# Reading a nanobody's interface with GreA

The starting design is a nanobody that sits against the strands and neighbouring loops of GreA, a bacterial transcription elongation factor. Every structure and binding effect described here comes from computation rather than experiment.

GreA target: MAYNYITQEGYDKILAELAELESVQRPEISRQIAEARDKGDLSENAEYDAAKEAQGILETKIAQLKGLIANARIIDESQVSTESVQILNKVTIKNVKTGVVMAYTLVSDSEANLKENKISVNTPIAQGLMGKKIGDLVSIKVPSGLVEFEIIDITL

Starting nanobody: QWQLVESGGGLVQAGGSLRLSCTASGFTFSTYLMGWYRQTAGNEREWVAFIQVGGTTYYADSVKGRFTISRDNAKNTVYLQMNSLKPEDTAVYYCAAFLVDDEYLNVTEFYWGQGTPVTVSS

Co-folded model of the target and the binder:
């Protein structure tokens, strides 16, 4: 129902994971099930049950990845505006109290990765940044009070 | 107990270069945003450069193109390479470490070094 707006790189990563699950892991689990079945019912109860459980987990993951692809809308980064904060923008912010400057790219939940400085648009900080412009002050409620940021740059 | 130890400061002629180092201990260095600040007499401490956990760097306009921040997580060390130094770069330089919260991006922990003086003569 909801669209998953995603980069080409993110889409390609999902395809690669799906291909590995379908071409490597699925056949291996099918082989394990066949081997457990060939040993007879009593001796294979635990092995067969374990292999069937692994199959269920695998097929759930495959279905989830297929859902992400089916709902994916690839955004052309060349068409993304930086006039105000939106998805795929790299937003440079300054913590007003500490002076700390940091930059994060706003992405979908499926592409979020803090080690790559990518935050989900669904996080409280990203929600506070959406629609703001360079020079705007953004106040975010945190458990310890309010944190204030200044937007100092918006790029791609 | 945590520690940040700066080194590499000193006296240098205008146009020269210095490399500052800051070695950390007592916390998990690789998860902290690292930065350099400087302070001149009678003024507030100003930021100079930051390097994020993911390696992205940011510089104050006054030093952009002349200074380079880098980090070596294996050595728990952050560096500031200062080239084409000017008399106005004369300051005490401070290493800083910041722990940034995952959900709100606010600073939750915050450490300063003792500072290393840099003098650039004309």
């Amino acid at each position: 129902m909801a669209y998953n707006y995603i980069t080409q790189e993110g889409y390609d990563k999902i395809l690669a994971e799906l291909a590995e699950l379908e071409s490597v892991q699925r056949p291996e689990i099918s082989r394990q099930i066949a081997e457990a079945r060939d040993k007879g019912d009593l001796s294979e109860n635990a092995e067969y049950d374990a292999a069937k459980e692994a199959q269920g987990i695998l097929e759930t993951k495959i279905a989830q990845l297929k859902g992400l692809i089916a709902n994916a809308r690839i955004i052309d980064e060349s068409q993304v505006s930086t006039e105000s904060v939106q998805i795929l923008n790299k937003v440079t912010i300054k913590n007003v109290k500490t002076g700390v400057v940091m930059a994060y790219t706003l992405v979908s939940d499926s592409e979020a990765n803090l080690k790559e400085n990518k935050i989900s648009v669904n996080t409280p900080i990203a929600q506070g940044l959406m629609g703001k412009k360079i020079g705007d002050l953004v106040s975010i409620k945190v458990p310890s009070g309010l944190v204030e940021f200044e937007i100092i740059d918006i790029t791609l | 107990q945590w520690q940040l130890v700066e080194s590499g400061g000193g006296l240098v002629q205008a146009g020269g270069s210095l490399r500052l180092s800051c070695t950390a201990s007592g916390f998990t260095f690789s998860t902290y945003l690292m930065g350099w600040y400087r302070q001149t007499a009678g003024n507030e401490r100003e930021w100079v450069a930051f390097i994020q956990v993911g390696g992205t760097t940011y510089y104050a306009d006054s030093v952009k193109g002349r200074f380079t921040i880098s980090r070596d997580n294996a050595k728990n060390t952050v560096y500031l390479q200062m080239n084409s130094l000017k008399p106005e770069d004369t300051a005490v330089y401070y290493c800083a470490a910041f722990l940034v919260d995952d959900e709100y991006l606010n600073v939750t922990e915050f450490y300063w070094g003792q500072g290393t003086p840099v003098t650039v003569s004309s």

Numbering is sequential along each chain and follows no antibody scheme. The nanobody's Leu33, Trp47, Phe50 and Phe98 gather around GreA's Val100 and Val101. From the second binding loop, CDR2, Gln52 and Thr56 hydrogen-bond to GreA's Asn117. The third loop, CDR3, lays Tyr104 and Leu105 on a nonpolar patch around GreA's Pro124 and Ile125.

Each variant is compared with the parent sequence, the best design so far, and its edits carry forward only if it ranks better. Edited residues always belong to the nanobody.

## CDR2 and CDR3 across the target face

What happens on changing glutamine 52 to valine, aspartate 102 to leucine and glutamate 103 to asparagine? Gln52 hydrogen-bonds to GreA's Asn117 and Ala103 backbone, while the acidic pair rests against the target's Leu114 and Pro124. The variant ranks worse and cannot be placed reliably. Valine's side chain cannot form those hydrogen bonds, which may contribute.

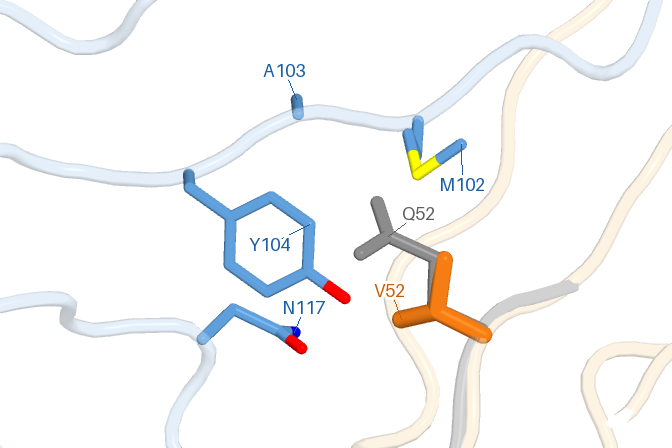
Glutamine 52 to valine, laid onto the parent's pose, with the old side chain gray, the new one orange and GreA's Met102, Ala103, Tyr104 and Asn117 blue. Only one of the repeated predictions is pictured each time, with dashes for its possible hydrogen bonds; the discussion ignores those that don't recur across predictions.

What if glutamine 52 to valine comes with glutamate 103 to tyrosine and tyrosine 104 to aspartate? Both CDR3 residues touch GreA's Pro124, and Tyr104 also meets its Val142 and Pro143. Predicted affinity decreases, with no dependable pose. A charge on that nonpolar patch is plausibly costly.

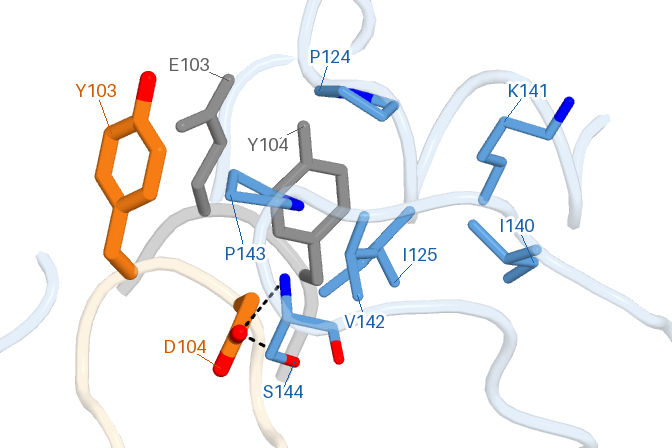
Tyrosine 104 to aspartate and glutamate 103 to tyrosine, near GreA's Pro124, Val142 and Pro143.

How does the design take phenylalanine 50 to isoleucine, tyrosine 104 to serine and leucine 105 to isoleucine? Phe50 covers GreA's Gly99 through Val101, Tyr104 lies against its prolines, and Leu105 meets the target's own Tyr104 and Ile125. The modelled interface deteriorates. The pose is uncertain, but removing two rings probably sacrifices packing.

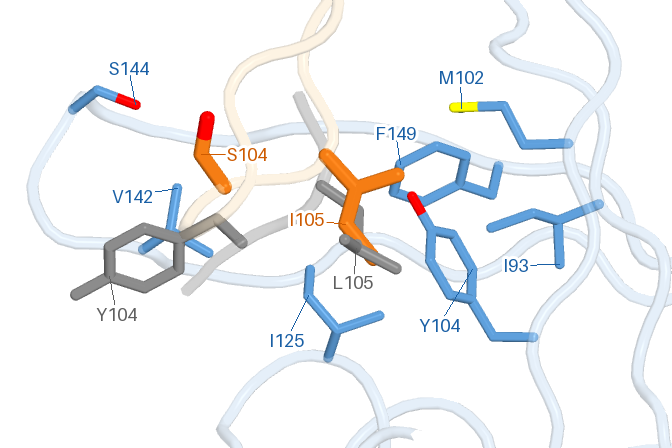
Leucine 105 to isoleucine and tyrosine 104 to serine, with GreA's Tyr104, Ile125 and Val142.

What does tyrosine 104 to alanine do alone? It removes the ring that meets GreA's Pro124, Val142 and Pro143. This variant ranks worse and has no convincing placement. The loss traces to one side chain, likely because a methyl group cannot cover the same surface.

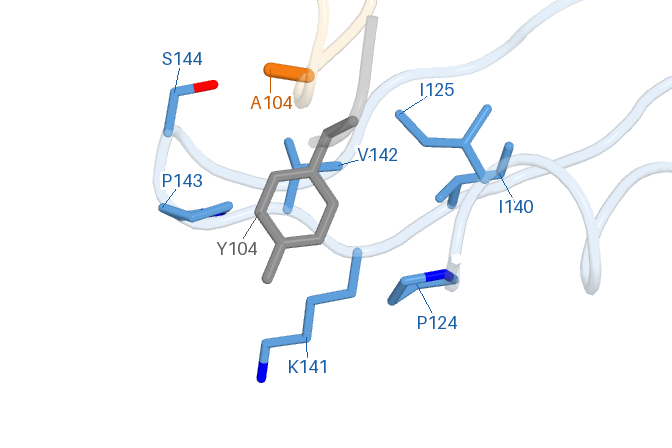
Tyrosine 104 to alanine, facing GreA's Pro124, Val142 and Pro143.

What about leucine 33 to tyrosine, glycine 54 to proline and tyrosine 104 to lysine? Leu33 touches GreA's Val100, Gly54 grazes its Lys115 and Asn117, and Tyr104 covers the proline patch. Predicted affinity decreases, and the binding geometry is unresolved. Losing the ring could suffice, though proline may also strain CDR2.

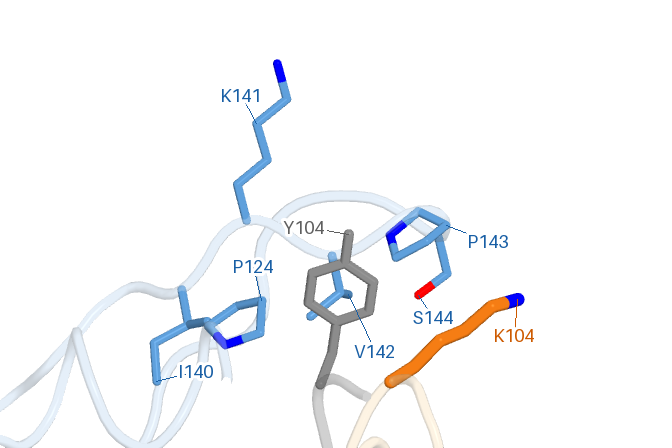
Tyrosine 104 to lysine, beside GreA's Pro124 and Ile140 through Ser144.

How do glutamine 52 to threonine, glycine 54 to asparagine and tyrosine 104 to arginine fare? The first two positions face GreA's Asn117, and the third its prolines. Together they rank worse, without a trustworthy pose. Arginine may be too polar for the patch, and threonine too short for glutamine's hydrogen bonds.

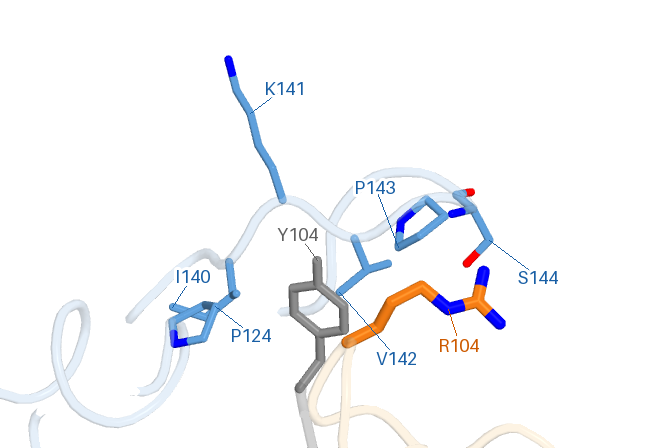
Tyrosine 104 to arginine, laid onto the parent's pose near GreA's Pro124, Val142 and Pro143.

What follows from phenylalanine 50 to tryptophan, glutamine 52 to serine and asparagine 106 to tyrosine? Phe50 and Gln52 line GreA's strand from Gly99 to Ala103, and Asn106 touches its Val147. The modelled interface deteriorates, leaving the new contacts unknown. The bulkier rings may crowd the target.

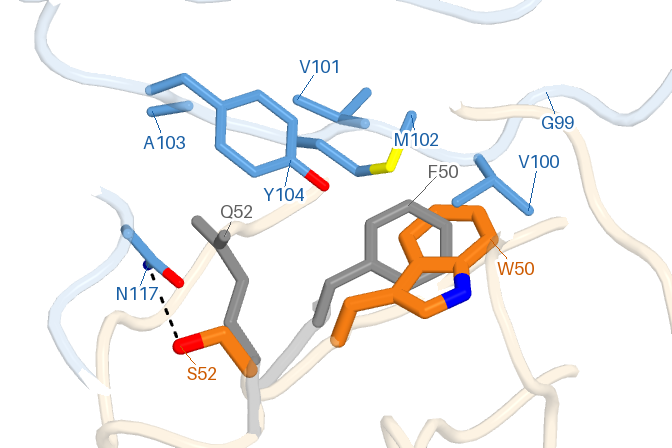
Phenylalanine 50 to tryptophan and glutamine 52 to serine, along GreA's Gly99 through Tyr104 and Asn117.

And glutamine 52 to tryptophan with tyrosine 104 to isoleucine? These replace the hydrogen-bonding partner of GreA's Ala103 and the ring on its prolines. The pair ranks worse, and no clear pose emerges. Nonpolar character alone may not replace tyrosine, though tryptophan's bulk could also be responsible.

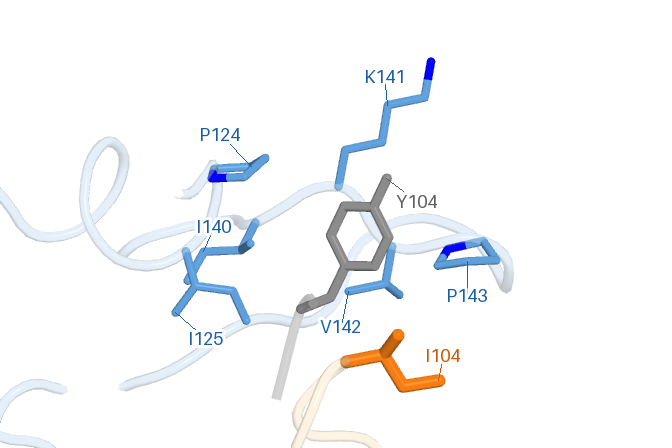
Tyrosine 104 to isoleucine, with GreA's Pro124, Ile125, Val142 and Pro143.

## The rim of the interface

Does glycine 54 to serine matter? Glycine only brushes GreA's Lys115 and Asn117. The ranking is about the same, so the starting design remains the parent sequence. Serine gains a hydrogen bond to the target's Asn117, but the nanobody's Gln52 loses packing against GreA's Ala103, and the effects may cancel.

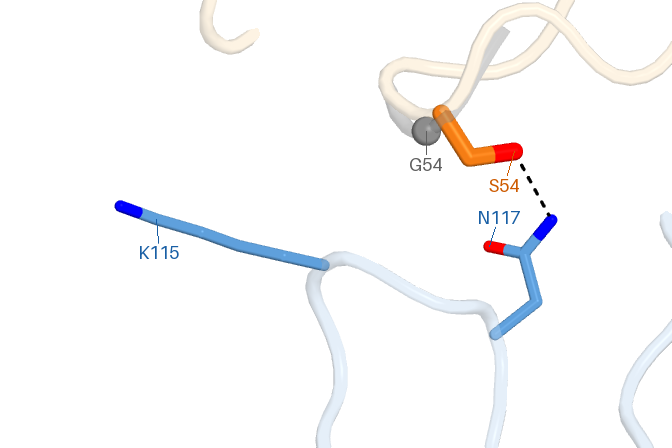
Glycine 54 to serine, beside GreA's Lys115 and Asn117.

What comes of glycine 55 to threonine and phenylalanine 110 to glutamate? Neither original residue keeps a consistent contact with GreA. Predicted affinity increases, and both edits enter the parent sequence. Thr55 has no lasting contact either, and Glu110 just grazes GreA's Thr98. Elsewhere, the nanobody's Val53 now meets the target's Lys115 and hydrogen-bonds through its backbone to GreA's Asn117, while the nanobody's Glu103 bonds backbone to backbone with GreA's Ile125. The benefit may therefore come indirectly, from how the loops settle.

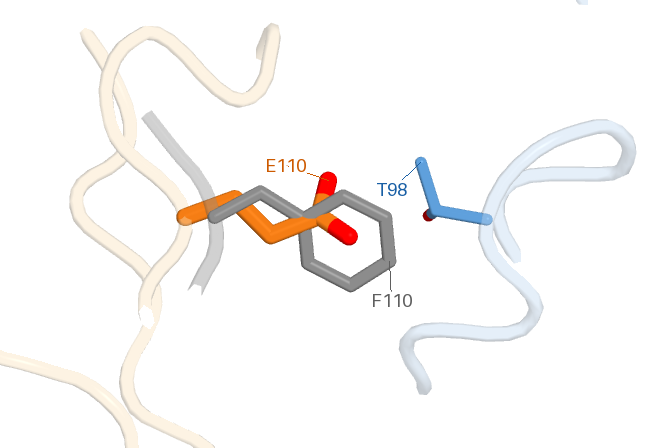
Phenylalanine 110 to glutamate, near GreA's Thr98.

## The CDR3 patch and the central strand

What is the effect of tyrosine 104 to tryptophan, leucine 105 to methionine and glutamate 110 to histidine? Tyr104 now reaches GreA's Ile140 as well as the proline patch, Leu105 nestles among its Met102, Tyr104, Ile119 and Ile125, and Glu110 skims its Thr98. The variant ranks far worse and lacks a reliable pose. Both patch residues stay hydrophobic, suggesting that shape matters, although the third edit may contribute.

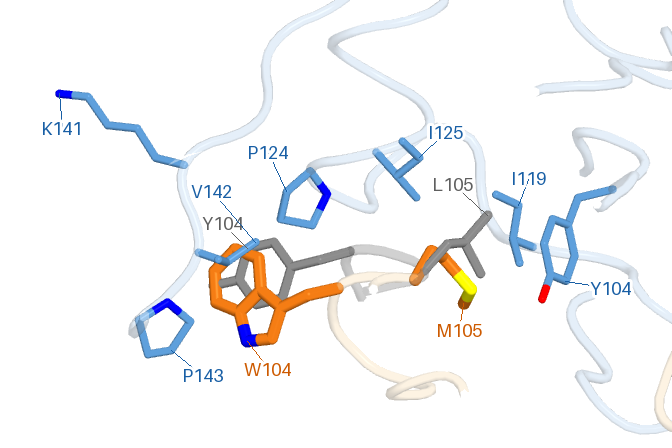
Tyrosine 104 to tryptophan and leucine 105 to methionine, among GreA's Tyr104, Ile119, Pro124 and Ile125.

Where do leucine 33 to aspartate, glutamine 52 to serine and glutamate 103 to glutamine lead? Here Leu33 only skims GreA's strand, Gln52 bonds to its Ala103 and Asn117, and Glu103 meets its Pro124 and Ile125. The modelled interface improves, and all three carry forward. Asp33 has no stable contact, Ser52 loses glutamine's hydrogen bonds, and Gln103 keeps the backbone bond to GreA's Ile125. The nanobody's Tyr37 and Trp47 gain packing while other contacts disappear, so the contacts do not readily explain the gain.

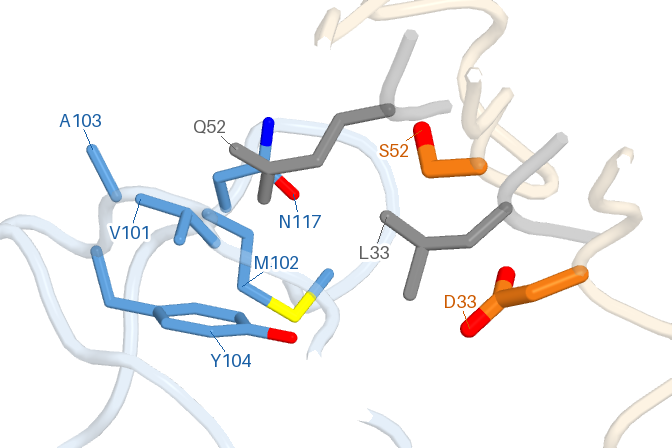
Glutamine 52 to serine and leucine 33 to aspartate, with GreA's Val101 through Tyr104 and Asn117.

How about serine 52 to tyrosine with glycine 54 to alanine? These small residues lightly touch GreA's Asn117 and Lys115, respectively. Predicted affinity decreases sharply, and the placement becomes uncertain. As with tryptophan earlier, position 52 may lack room for a ring, though neither case isolates it.

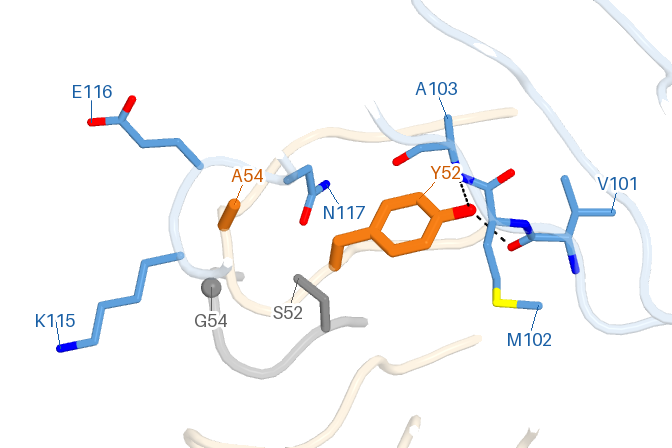
Serine 52 to tyrosine and glycine 54 to alanine, near GreA's Ala103, Lys115 and Asn117.

Does valine 100 to isoleucine make a difference? This CDR3 valine makes only glancing contact with GreA's Leu114. The variant ranks better and becomes the parent sequence. Isoleucine brushes the target's Met102 as well as Leu114, so its extra carbon may fill a small nonpolar gap.

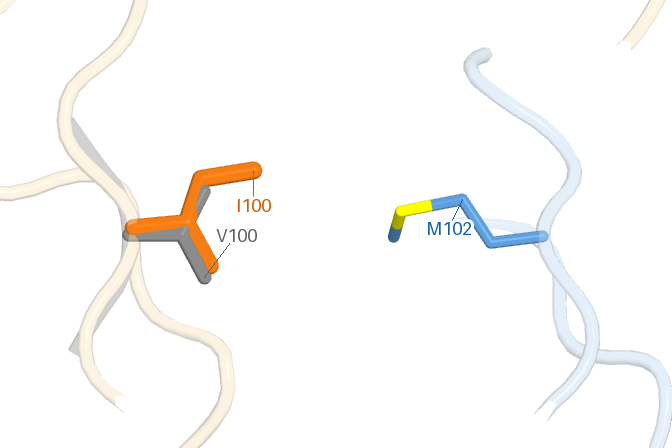
Valine 100 to isoleucine, beside GreA's Met102.

## Around GreA's Ala103 and Ile125

What happens with serine 52 to glutamine and tyrosine 58 to histidine? Ser52 grazes GreA's Asn117, while Tyr58 lies along its Val101 through Ala103 and hydrogen-bonds to that alanine's backbone. Predicted affinity is essentially unchanged, and the parent sequence stays. Gln52 regains its hydrogen bonds, and His58 keeps the packing without tyrosine's bond. Losses elsewhere, including the bond from the nanobody's Tyr37 to GreA's Thr98, may offset any gain.

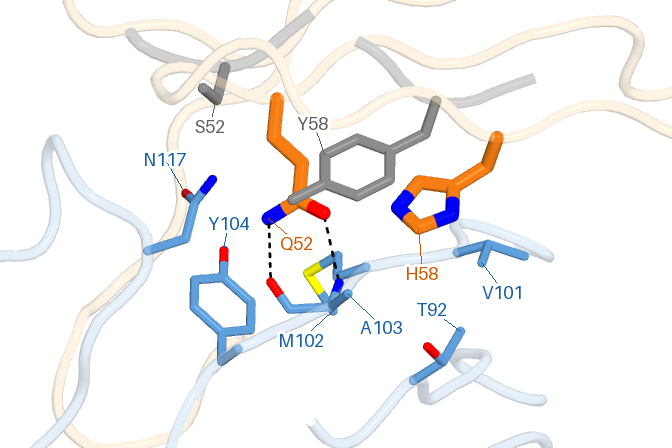
Tyrosine 58 to histidine and serine 52 to glutamine, with GreA's Val101, Ala103 and Asn117.

What if serine 52 to glutamine and tyrosine 58 to histidine are joined by glutamine 103 to glutamate? Gln103 rests on GreA's Pro124 and bonds to its Ile125 backbone. This combination ranks worse than the parent sequence. Glu103 keeps the bond but loses the proline contact. Only this edit differs from the previous variant, suggesting that a neutral amide suits these nonpolar neighbours better than a charge.

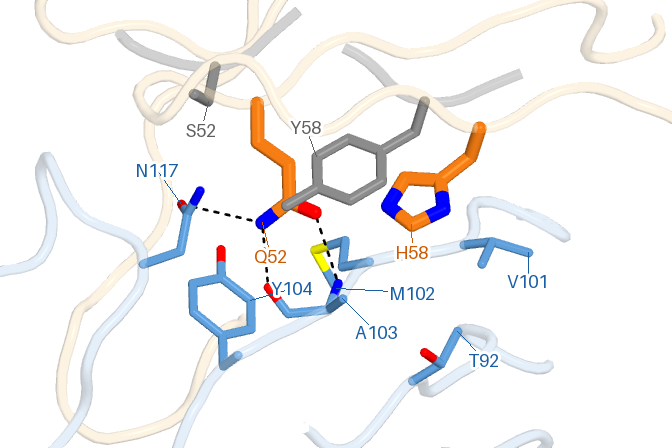
Tyrosine 58 to histidine and serine 52 to glutamine, near GreA's Thr92, Met102, Ala103 and Asn117.

How does CDR3 respond to glutamine 103 to isoleucine and leucine 105 to serine? Gln103 adjoins GreA's Pro124 and Ile125, and Leu105 sits among its Tyr104, Ile119, Ile125 and Phe149. The modelled interface deteriorates badly, with no credible pose. Small, polar serine probably leaves that hydrophobic cluster unfilled, though the other edit may add to the damage.

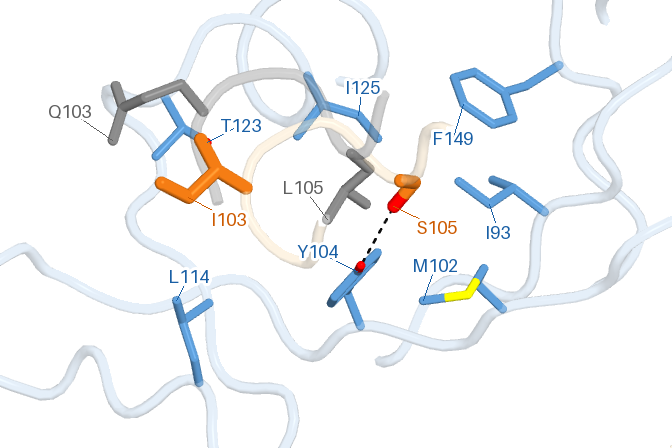
Leucine 105 to serine and glutamine 103 to isoleucine, with GreA's Tyr104, Ile125 and Phe149.

What does aspartate 33 to leucine do alongside serine 52 to glutamine and tyrosine 58 to histidine? Asp33 has no regular partner, Ser52 skims GreA's Asn117, and Tyr58 lines its strand. Predicted affinity increases, and all three edits are kept. Leu33 meets GreA's Val100, Gln52 bonds to its Ala103 and Asn117, and His58 preserves the strand packing. Since the other two edits together leave the ranking level, leucine appears to make the difference, probably by giving the target's valine a nonpolar neighbour.

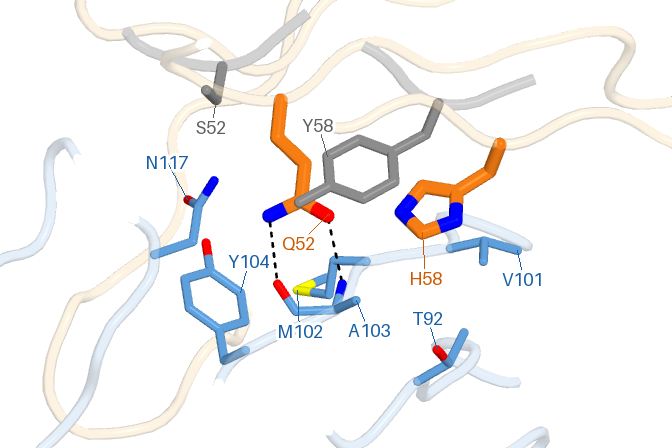
Tyrosine 58 to histidine and serine 52 to glutamine, along GreA's Val101 through Tyr104 and Asn117.

## What GreA wants from a binder

That last variant is the best overall and ranks far better than the start. Its net edits are glycine 55 to threonine, tyrosine 58 to histidine, valine 100 to isoleucine, glutamate 103 to glutamine and phenylalanine 110 to glutamate.

Best-ranked nanobody: QWQLVESGGGLVQAGGSLRLSCTASGFTFSTYLMGWYRQTAGNEREWVAFIQVGTTTHYADSVKGRFTISRDNAKNTVYLQMNSLKPEDTAVYYCAAFLIDDQYLNVTEEYWGQGTPVTVSS

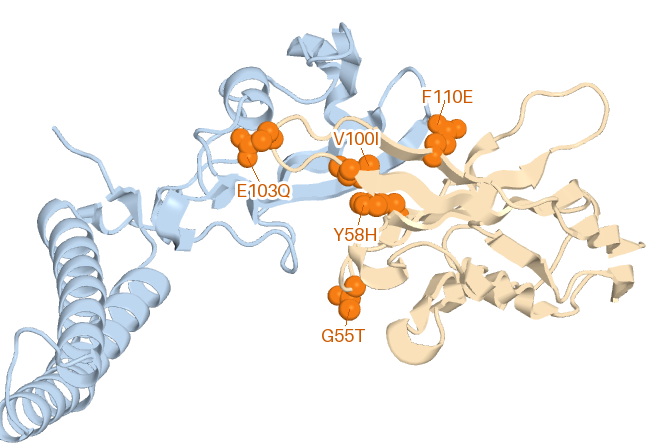
The whole final complex, with GreA pale blue, the nanobody pale orange and side chains that differ from the start as orange spheres.

The predictions favor closely fitted hydrophobic side chains in CDR3: tyrosine at 104 against GreA's Pro124, Val142 and Pro143, leucine at 105 in the cluster around its Ile125, and isoleucine at 100 beside its Met102. Every variant replacing the nanobody's Tyr104 or Leu105 ranks worse, though only Tyr104 is tested alone. At nanobody position 103, neutral glutamine is preferred to glutamate.

Along the target's strand, they favor nonpolar cover from the nanobody's Leu33 and Phe50, with Gln52 supplying hydrogen bonds, although serine serves there in one combination. The nanobody's Thr55 and Glu110 help as a pair despite little direct contact.

The modelled results argue against shrinking or charging nanobody position 104 and, less directly, against a small polar residue at 105 or a bulky ring at 52. An added hydrogen bond does not by itself promise higher predicted affinity, because nearby packing can be lost in the exchange.